Researcher: One tryptophan stands out in this site: it lies on a strand, with an aspartate further along the strands and tyrosines on a nearby helix. The target is the bacterial ribosomal silencing factor RsfS, which keeps the two ribosomal subunits from joining. The binder is an antibody Fv, a heavy and a light variable domain, each numbered sequentially along its chain.

Target sequence: MRENLAEAIQTNQAATEICSSILNSCKDAKGQDLKLLSISEISDVADYFVIVSGRSDRQVQGIANRILEDLAIRGIKPFSLEGLEKGHWVLMDFGDIVVHVFYEPQREYYDLEGLWAKAPRVAL

Starting binder, heavy then light: VH: EVQLVESGGGLVKPGGSLKLSCAASGFSISRHFMSWVRQTPEKRLEWVAMINGAEDFAYYPDSVKGRFTISRDNAKNTLYLQMSSLRSEDTAMYYCARHEPSVGMAYWGQGTLVTVSS VL: DIQMTQSPASQSASLGESVTITCLASQTIEDFLAWYQQKPGKSPQLLIYAADSLADGVPSRFSGSGSGTKFSFKISSLQAEDFVSYYCQQGYSRPPTFGGGTKLEIK

Predicted structure:
């Protein structure tokens, strides 16, 4: 009982700190339509999705690189990083947090917005 | 190693139903967009379904909407295509494919043949 | 739906030659175009994505170019294994759509 609570508290605190860094990086890089979704009650994939758009492939790369740089200061690296070279859709997997940085047409093509119509929003 | 293996194809009469499976290994299907694509006897490739990370949200072209349902079982790491009200024009080799960020449909299974005939 | 017009439908060539296959989109797809190879009895295999980027493990004799509505796929120094079918596919707008295919035959 106490061990499970301590793990839950530690996990939530770490995820919250990582989420805060990512959200700030997105805002500083002028990301568009930034969303944070709590998905732990819906899926076992992660606890949070961060979804943000860029108006160009270069802005998508800029947002993603800013996230990586800011988290690197904290000693945090993603478990996987996909799509950065083209900047159409960058996926950064931090375990409990998955970040999607979309070039706007790709956000519409894959329509992750349908996904978070069902997930609780976290106030930004 | 990423692998996708389709199964469940066969001969079915018009108006019938069939459920296809796509067993995935080397990755978790819950983390990826997945599609079904079919190839007709005339060798035309047609996309027929896509599912995102949430099991309830799927997309279809008008030609199969209302008749086909894509789904997944994350515990079995398996993608499904439930087909109903089948027509002769649904005869095709059915492939499942995994989408890659900024790349598109990069990994394909070997396919399973569906034949709709009297 | 975005129509993809692929040409030619078939093409003959000799070993060591170069060939070019084209795709025309009915409206702009920017650079969201892929090229697939399909060997007889096998599934399609991705060769080129984003109009000009080689997929992992694809030999450099394959190349792609174009943007907007006009795209080209080139095979330089044809090898025996290259005499198979090729398809383009747009990934700009749902539904993704494919060209009609090109069968490459040895002279």
């Amino acid at each position: 009982m106490r061990e499970n609570l301590a793990e839950a508290i530690q996990t939530n605190q770490a995820a919250t700190e990582i989420c805060s860094s990512i959200l700030n990086s997105c805002k500083d890089a002028k990301g568009q339509d930034l969303k944070l979704l709590s998905i732990s009650e819906i899926s076992d994939v992660a606890d949070y999705f961060v979804i943000v758009s860029g108006r160009s492939d270069r802005q998508v790369q800029g947002i993603a690189n800013r996230i990586l740089e800011d988290l690197a200061i904290r000693g945090i690296k993603p478990f996987s990083l996909e799509g950065l070279e083209k900047g159409h859709w960058v996926l950064m997997d931090f375990g409990d947090i998955v970040v999607h940085v979309f070039y706007e047409p790709q956000r519409e093509y894959y329509d992750l917005e349908g996904l978070w119509a069902k997930a609780p929003r976290v106030a930004l | 190693e990423v692998q996708l293996v389709e199964s469940g194809g066969g001969l079915v009469k018009p108006g019938g139903s069939l459920k296809l499976s796509c067993a995935a290994s080397g990755f978790s299907i819950s983390r990826h967009f997945m599609s079904w694509v079919r190839q007709t006897p005339e060798k035309r490739l047609e996309w027929v379904a896509m599912i995102n990370g949430a099991e309830d949200f799927a997309y279809y072209p008008d030609s199969v909407k209302g008749r086909f349902t894509i789904s997944r079982d994350n515990a079995k790491n398996t993608l499904y295509l439930q087909m109903s009200s089948l027509r002769s024009e649904d005869t095709a080799m059915y492939y499942c494919a995994r989408h890659e960020p900024s790349v598109g449909m990069a990994y394909w299974g070997q396919g399973t043949l569906v034949t709709v005939s009297s | 739906d975005i129509q993809m017009t692929q040409s030619p439908a078939s093409q003959s060539a000799s070993l060591g030659e170069s060939v070019t296959i084209t795709c025309l989109a009915s409206q702009t797809i920017e650079d969201f175009l892929a090229w697939y190879q399909q060997k007889p009895g096998k599934s399609p295999q991705l060769l080129i994505y984003a109009a000009d980027s080689l997929a992992d493990g694809v030999p450099s004799r394959f190349s792609g170019s174009g943007s907007g509505t006009k795209f080209s796929f080139k095979i330089s120094s044809l090898q025996a294994e290259d005499f198979v079918s090729y398809y383009c596919q747009q990934g700009y707008s749902r539904p993704p759509t494919f060209g009609g295919g090109t069968k490459l035959e040895i002279k």

Researcher: What holds the starting design there?

Modeller: First, a caution: every structure and every binding effect here is computed, and none has been measured. In the model, that tryptophan, target Trp89, packs against heavy Phe33 and Pro101. Heavy Arg31 forms a salt bridge with target Asp93, and heavy Ser102 hydrogen-bonds to backbone around Trp89. The light chain covers target Lys86, His88, Tyr103 and the helix from Pro105 to Tyr109.

Researcher: Take heavy Ser102Asp, in CDR-H3, with light Phe32Tyr, in CDR-L1. Does the pair raise binding?

Modeller: It doesn't; predicted binding drops by a large margin. Ser102 had hydrogen-bonded to the backbone of target Gly83, His88 and Trp89, while Phe32 packed on His88, Tyr103 and Gln106. The model can't place either new side chain reliably. Aspartate's bulk and charge may suit that tight spot poorly, but the two mutations aren't separated. The starting design stays the best design so far.

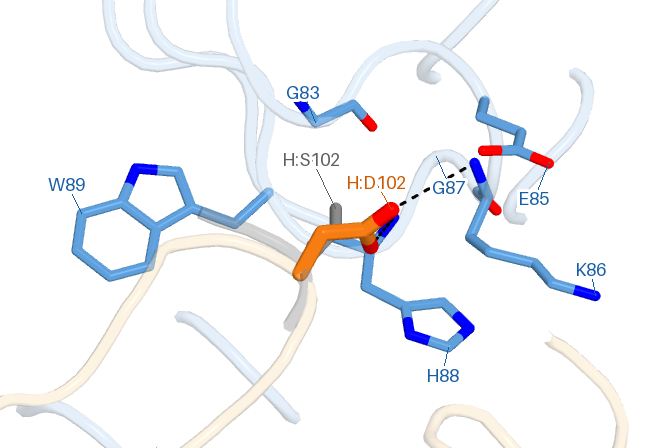
Heavy Ser102Asp near target Gly83, His88 and Trp89, with the old side chain gray, the new one orange and the target's residues blue. Each close-up shows one of several predicted models, with close polar atoms joined by dashes; some don't hold up in repeat predictions, and the text doesn't count them.

Researcher: Next, heavy Phe57Ser in CDR-H2 and heavy Gly104Trp in CDR-H3. Is this candidate likely to be stickier toward the target?

Modeller: No, it is predicted to be much less sticky. Phe57 had packed on target Gly114, and Gly104 only brushed Tyr110. Neither replacement gets a dependable position. Serine gives up an aromatic surface while tryptophan adds great bulk, so either could contribute. Neither is kept.

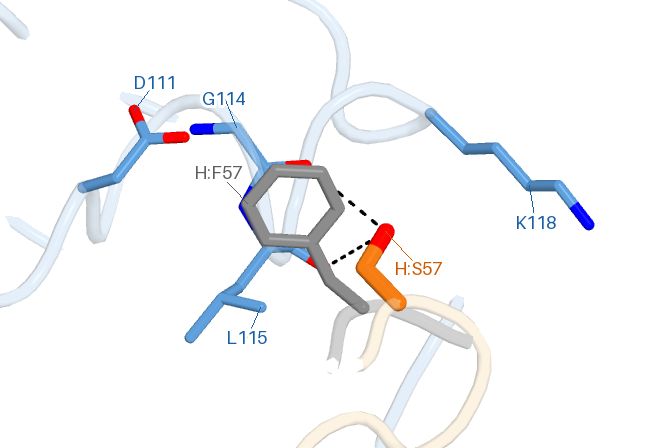
Heavy Phe57Ser near target Asp111, Gly114, Leu115 and Lys118.

Researcher: Now four together: heavy Asn52Val and Ala54Leu in CDR-H2, light Ala50Gln in CDR-L2, and light Arg94Trp in CDR-L3. Would they disrupt binding?

Modeller: Yes, the model expects weaker binding. The heavy chain actually gains contacts: Val52 packs on target Leu115, and Leu54 on Ser43 and Trp116. Gln50 keeps the packing on Lys86 and adds His88. But Trp94 loses Arg94's hydrogen bond to the Tyr109 backbone and most of its packing there, and light Asp52 loses its salt bridge with Lys86. Those lost polar contacts may outweigh the new greasy ones. The best design so far is unchanged.

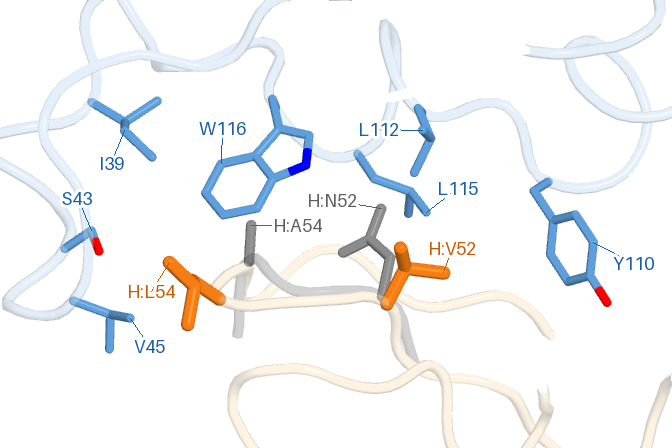
Heavy Asn52Val and Ala54Leu near target Ser43, Leu115 and Trp116.

Researcher: Heavy Phe33Trp in CDR-H1, Ala54Gly in CDR-H2 and Glu100Asp in CDR-H3, plus light Tyr92Phe in CDR-L3. How does this candidate compare with the best design so far?

Modeller: It is predicted to bind comparably, so the best design so far stays. Trp33 keeps Phe33's packing on target Trp89, Tyr110 and Leu112 and reaches His100 and Leu115 as well. Gly54 makes only a marginal contact, as alanine did. Asp100 still sits near Glu82, like charge facing like, and Phe92 still packs on Pro105. Most changes swap like for like, which may be why little moves.

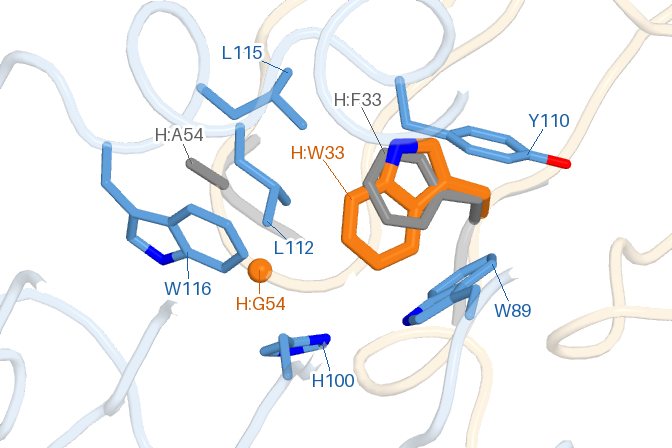
Heavy Phe33Trp and Ala54Gly near target Trp89, His100, Tyr110 and Leu112.

Researcher: At the same CDR-H1 position, heavy Phe33Gly, alongside heavy Asp56Asn in CDR-H2. Does that raise binding?

Modeller: It doesn't; it lowers predicted binding. Phe33's packing on target Trp89, Tyr110 and Leu112 disappears, as does Asp56's salt bridge with Lys118. Heavy Asn52 picks up Leu112, and light Tyr49 picks up Lys86. Glycine has no side chain to fill an aromatic pocket, a likely part of the loss, though the lost charge pair may share it. Neither mutation is carried forward.

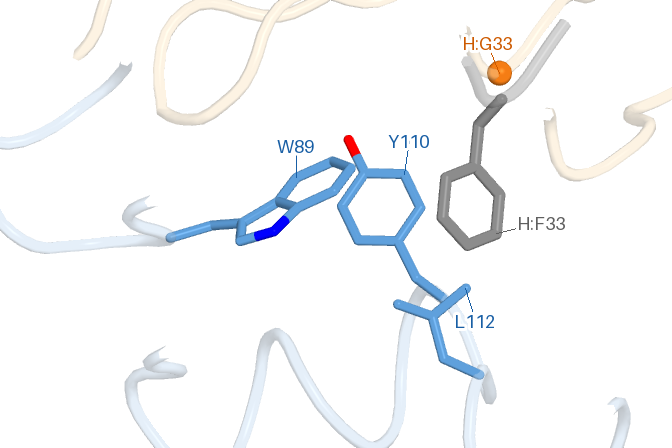
Heavy Phe33Gly near target Trp89, Tyr110 and Leu112.

Researcher: On the light chain, Ser53Trp in CDR-L2 and Gly91Pro in CDR-L3. Is the binder likely to become stickier?

Modeller: No, the prediction is essentially unchanged. Trp53 packs on target Glu85 and Lys86, where Ser53 had made only slight contact. Pro91 keeps the hydrogen bond from its own backbone to Gln106. Light Asp52, however, loses its salt bridge with Lys86. The gain and the loss around that lysine may cancel. The starting design remains the reference.

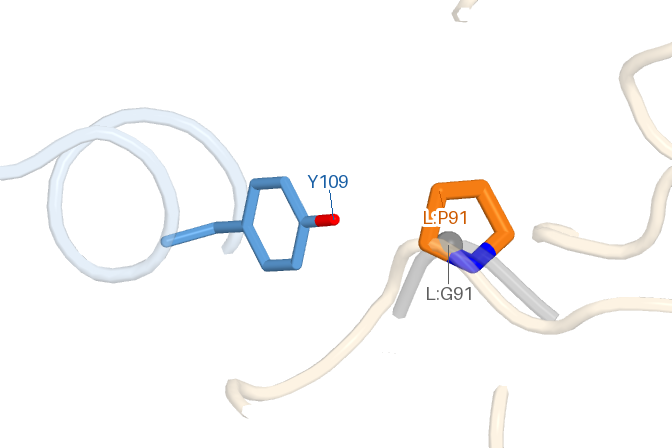
Light Gly91Pro near target Tyr109.

Researcher: Heavy Gly104Ser in CDR-H3 with light Phe32Pro in CDR-L1. Would these disrupt binding?

Modeller: Yes, severely, according to the model. The new residues have no trustworthy placement. Phe32 had packed on target His88, Tyr103 and Gln106, and proline can't replace an aromatic ring there, a plausible cause. Ser104 changes too, so the blame stays shared. Both are dropped.

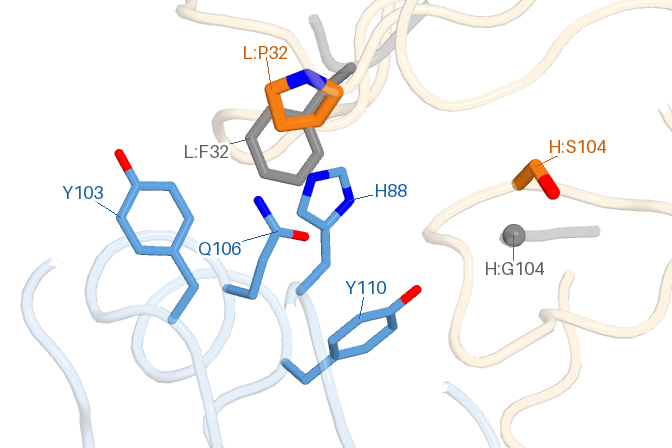
Light Phe32Pro and heavy Gly104Ser near target His88, Tyr103, Gln106 and Tyr110.

Researcher: Back in CDR-H2, heavy Glu55Val and Phe57Lys. How does the candidate compare with the best design so far?

Modeller: It is predicted to bind better, and both mutations are carried forward. Glu55 had no steady partner; Val55 packs on target Ile42 and Leu115. Lys57 just grazes Gly114, where Phe57 had packed. Trading a charge for a greasy side chain beside Ile42 and Leu115 probably helps, though the pair was only tried together.

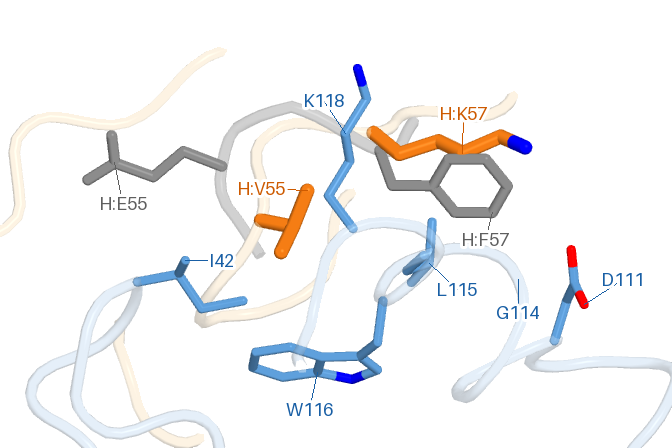
Heavy Glu55Val and Phe57Lys near target Ile42, Gly114 and Leu115.

Researcher: From that design, heavy Val55Met in CDR-H2, Pro101Tyr and Gly104Phe in CDR-H3, and light Glu30Lys in CDR-L1. Do they raise binding?

Modeller: They don't; predicted binding falls sharply. The model settles on no reliable position for any of the four. At stake were Val55 on target Ile42 and Leu115, Pro101 on Glu82, Trp89 and Leu91, and Glu30's hydrogen bond to Tyr103. Two large aromatics entering CDR-H3 may simply be too bulky, but nothing isolates them. The best design so far keeps Val55 and Lys57.

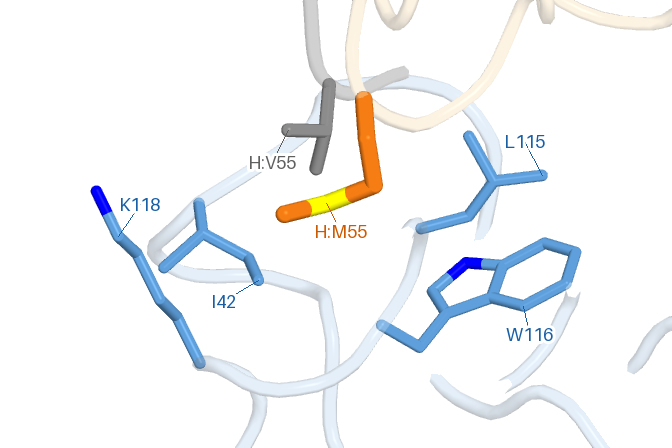
Heavy Val55Met near target Ile42, Leu115 and Trp116.

Researcher: Heavy Tyr59Asn in CDR-H2 and light Gly91Met in CDR-L3. Is this likely to be stickier?

Modeller: Yes, likely stickier, and both are carried forward. On the heavy side the contacts look poorer: Tyr59 had packed on and hydrogen-bonded to target Asp111, while Asn59 hardly meets Tyr110 and Asp111. On the light side, Met91 keeps the backbone hydrogen bond to Gln106 and now packs on Tyr109. That added greasy surface is the likelier source of the gain, but the two mutations arrive together.

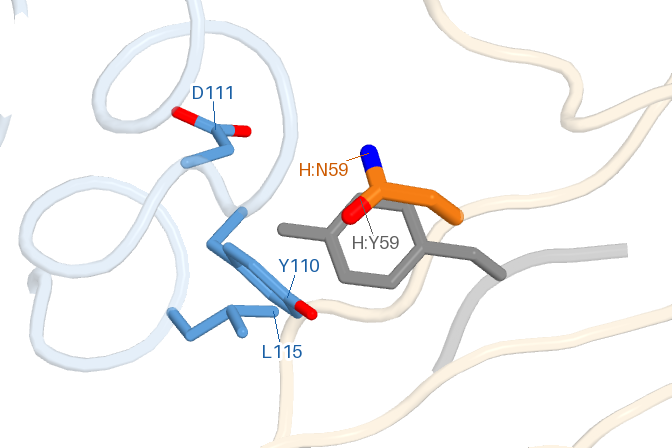
Heavy Tyr59Asn near target Tyr110, Asp111 and Leu115.

Researcher: Heavy Asp56Asn in CDR-H2 and light Met91Asp in CDR-L3. Would they disrupt binding?

Modeller: Yes, the predicted loss is large. Asp56 no longer had a steady partner in this design, so its change removes no evident contact. Met91 had packed on target Tyr109, and a charged aspartate is a poor stand-in for that greasy surface. Still, neither new residue is placed with confidence, so the explanation is tentative. The best design so far keeps Asp56 and Met91.

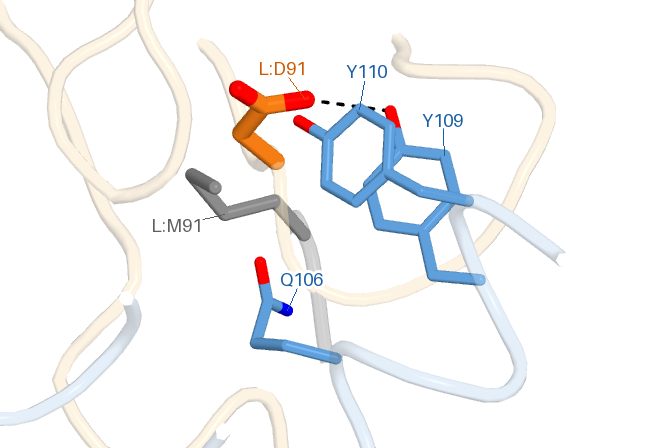
Light Met91Asp near target Gln106, Tyr109 and Tyr110.

Researcher: Heavy Pro101Trp in CDR-H3 and light Pro96Leu in CDR-L3. How does that compare?

Modeller: It is predicted to bind far worse than the best design so far. Pro101 had packed on target Glu82, Trp89 and Leu91, and light Pro96 on Tyr109. Neither substitute finds a convincing place. Tryptophan is much larger than proline and may not fit against that strand, but leucine could also be at fault. Both are discarded.

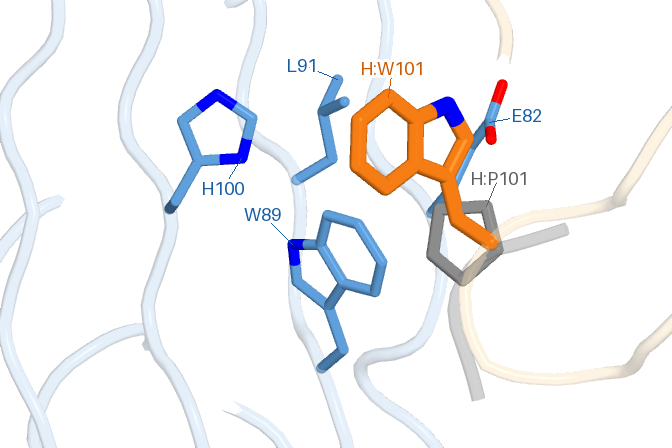
Heavy Pro101Trp near target Glu82, Trp89 and Leu91.

Researcher: A smaller residue at the same place, then: heavy Pro101Ser, with light Ser53Pro in CDR-L2. Does this raise binding?

Modeller: It doesn't; it lowers predicted binding, though less drastically. Ser101 hydrogen-bonds to the backbone of target Glu82 and Trp89 and still packs on both, but it loses Leu91. Pro53 gives up Ser53's hydrogen bond to Lys86. Around that lysine, light Asp31 gains a salt bridge while Asp52 loses one and Tyr49 moves off. Serine's smaller, more polar surface may suit Leu91 less well. The best design so far stands.

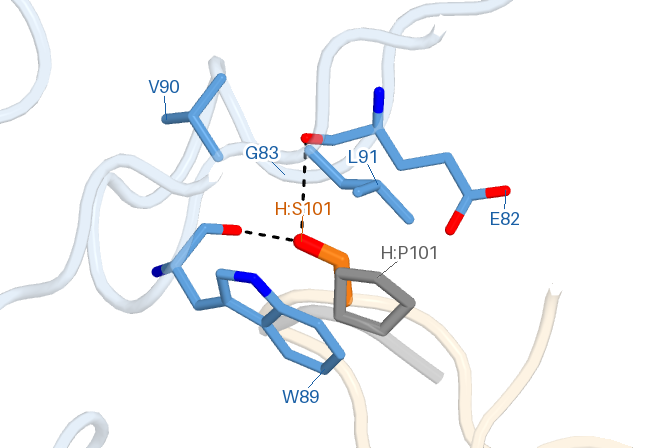
Heavy Pro101Ser near target Glu82, Trp89 and Leu91.

Researcher: Asp56Asn and Met91Asp again, now with two more heavy mutations, Ser28Thr in CDR-H1 and Ala54Phe in CDR-H2. Is this candidate likely to be stickier?

Modeller: Yes, much stickier by prediction, and all four are carried forward. Ala54 had no steady partner; Phe54 packs on target Phe49 and Val98, and its backbone hydrogen-bonds to Ser43. Nearby, heavy Ser30 takes over packing on Val45 from Arg31, which adds a hydrogen bond to the Gly95 backbone, and Met50 reaches Tyr109. Asp91 matches Met91's contacts, Asn56 touches Ile42 and Glu113 lightly, and Thr28 has no steady contact. Lys57 loses Gly114, and light Tyr49 loses Lys86. An aromatic ring meeting Phe49 and Val98 is the most visible gain, but the four aren't separated. Nor do the contacts explain why Asp56Asn and Met91Asp fared so badly without the other two.

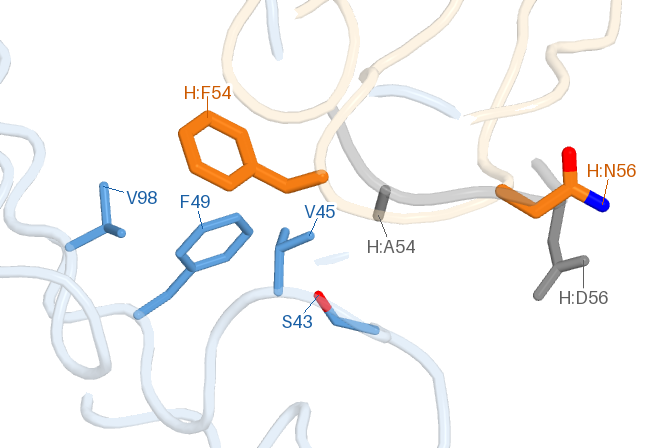
Heavy Ala54Phe and Asp56Asn near target Ser43, Phe49 and Val98, with the old binder laid onto the new pose.

Researcher: Light Phe32Tyr in CDR-L1 once more, this time with light Ser93Met in CDR-L3. Would they disrupt binding?

Modeller: Yes, strongly, by prediction. Yet the contacts barely show why. Tyr32 still packs on target His88, Tyr103 and Gln106, losing only Pro105. Met93 touches Tyr109 as slightly as Ser93 did, and heavy Asn74 even gains a hydrogen bond to Asp44. Tyrosine's extra hydroxyl may be unwelcome in a greasy contact, but that is a guess. Neither is kept.

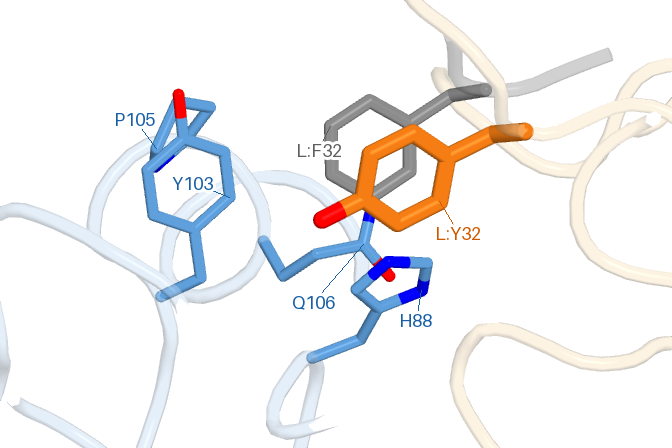
Light Phe32Tyr near target His88, Tyr103, Pro105 and Gln106.

Researcher: Heavy Arg31Phe in CDR-H1, Ala58Ile in CDR-H2 and His99Ala in CDR-H3, with light Glu30Trp in CDR-L1. How does it compare?

Modeller: It is predicted to bind far worse than the best design so far, and none of the four can be positioned credibly. Arg31 had paired with target Asp93 and hydrogen-bonded to the backbone of Val45 and Gly95. Ala58 used its own backbone to reach Glu113, His99 hydrogen-bonded to Tyr110, and Glu30 to Tyr103. Phenylalanine can't replace arginine's charge beside Asp93, a likely part of the damage, though not separable from the rest.

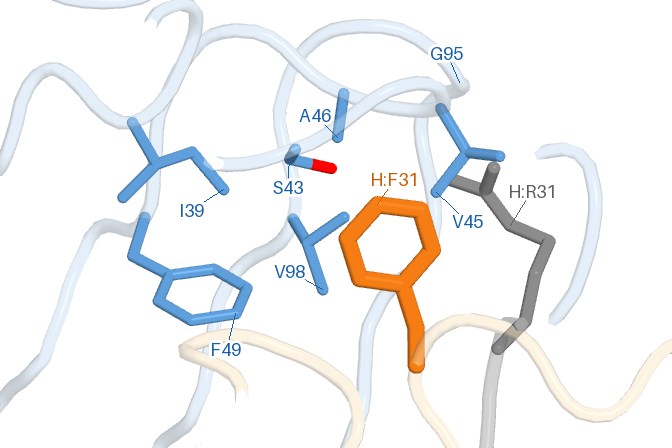
Heavy Arg31Phe near target Val45, Phe49, Gly95 and Val98, with the variant laid onto the earlier design's pose.

Researcher: So which design comes out on top?

Modeller: The one with Phe54, predicted to bind far better than the start. Its heavy chain carries Ser28Thr, Ala54Phe, Glu55Val, Asp56Asn, Phe57Lys and Tyr59Asn; its light chain carries Gly91Asp, reached by way of methionine.

Final binder, heavy then light: VH: EVQLVESGGGLVKPGGSLKLSCAASGFTISRHFMSWVRQTPEKRLEWVAMINGFVNKANYPDSVKGRFTISRDNAKNTLYLQMSSLRSEDTAMYYCARHEPSVGMAYWGQGTLVTVSS VL: DIQMTQSPASQSASLGESVTITCLASQTIEDFLAWYQQKPGKSPQLLIYAADSLADGVPSRFSGSGSGTKFSFKISSLQAEDFVSYYCQQDYSRPPTFGGGTKLEIK

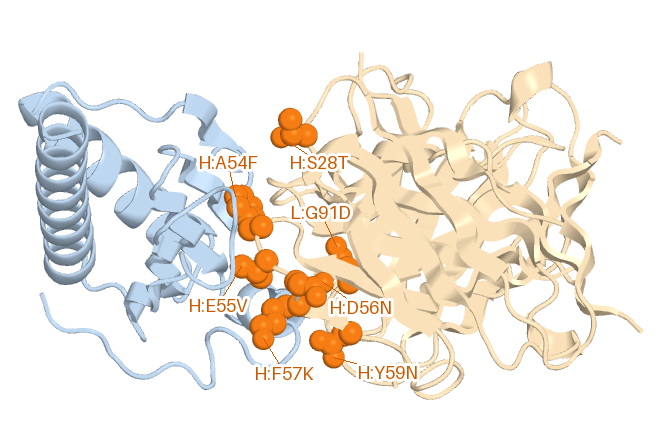
The whole final complex, target pale blue and binder pale orange, with the side chains that differ from the start as orange spheres.

Researcher: What does this target want from a binder?

Modeller: The predictions favor an aromatic residue at heavy 33 against Trp89, Tyr110 and Leu112: tryptophan is tolerated there, while glycine appears in a weaker candidate. They favor arginine at heavy 31, facing Asp93, and greasy side chains at heavy 54 and 55. Phenylalanine at 54 reaches Phe49 and Val98, and valine at 55 meets Ile42. Leucine at 54 and methionine at 55 appear only in weaker candidates, so greasiness alone isn't enough.

In CDR-H3, they favor compact residues: proline at 101 over serine, tyrosine or tryptophan, serine at 102, and glycine at 104. On the light chain, phenylalanine at 32 looks worth keeping, since tyrosine fails in two different pairings and proline in another. Glu30, which hydrogen-bonds to Tyr103, and Arg94, which holds the helix backbone, also look best left alone.

Researcher: And what remains open?

Modeller: Heavy 56 and light 91. Asparagine at 56 and aspartate at 91 appear in both losing and winning candidates, so their effect seems to depend on what surrounds them. Most mutations were tried in groups, so these are leanings about each position, not proofs.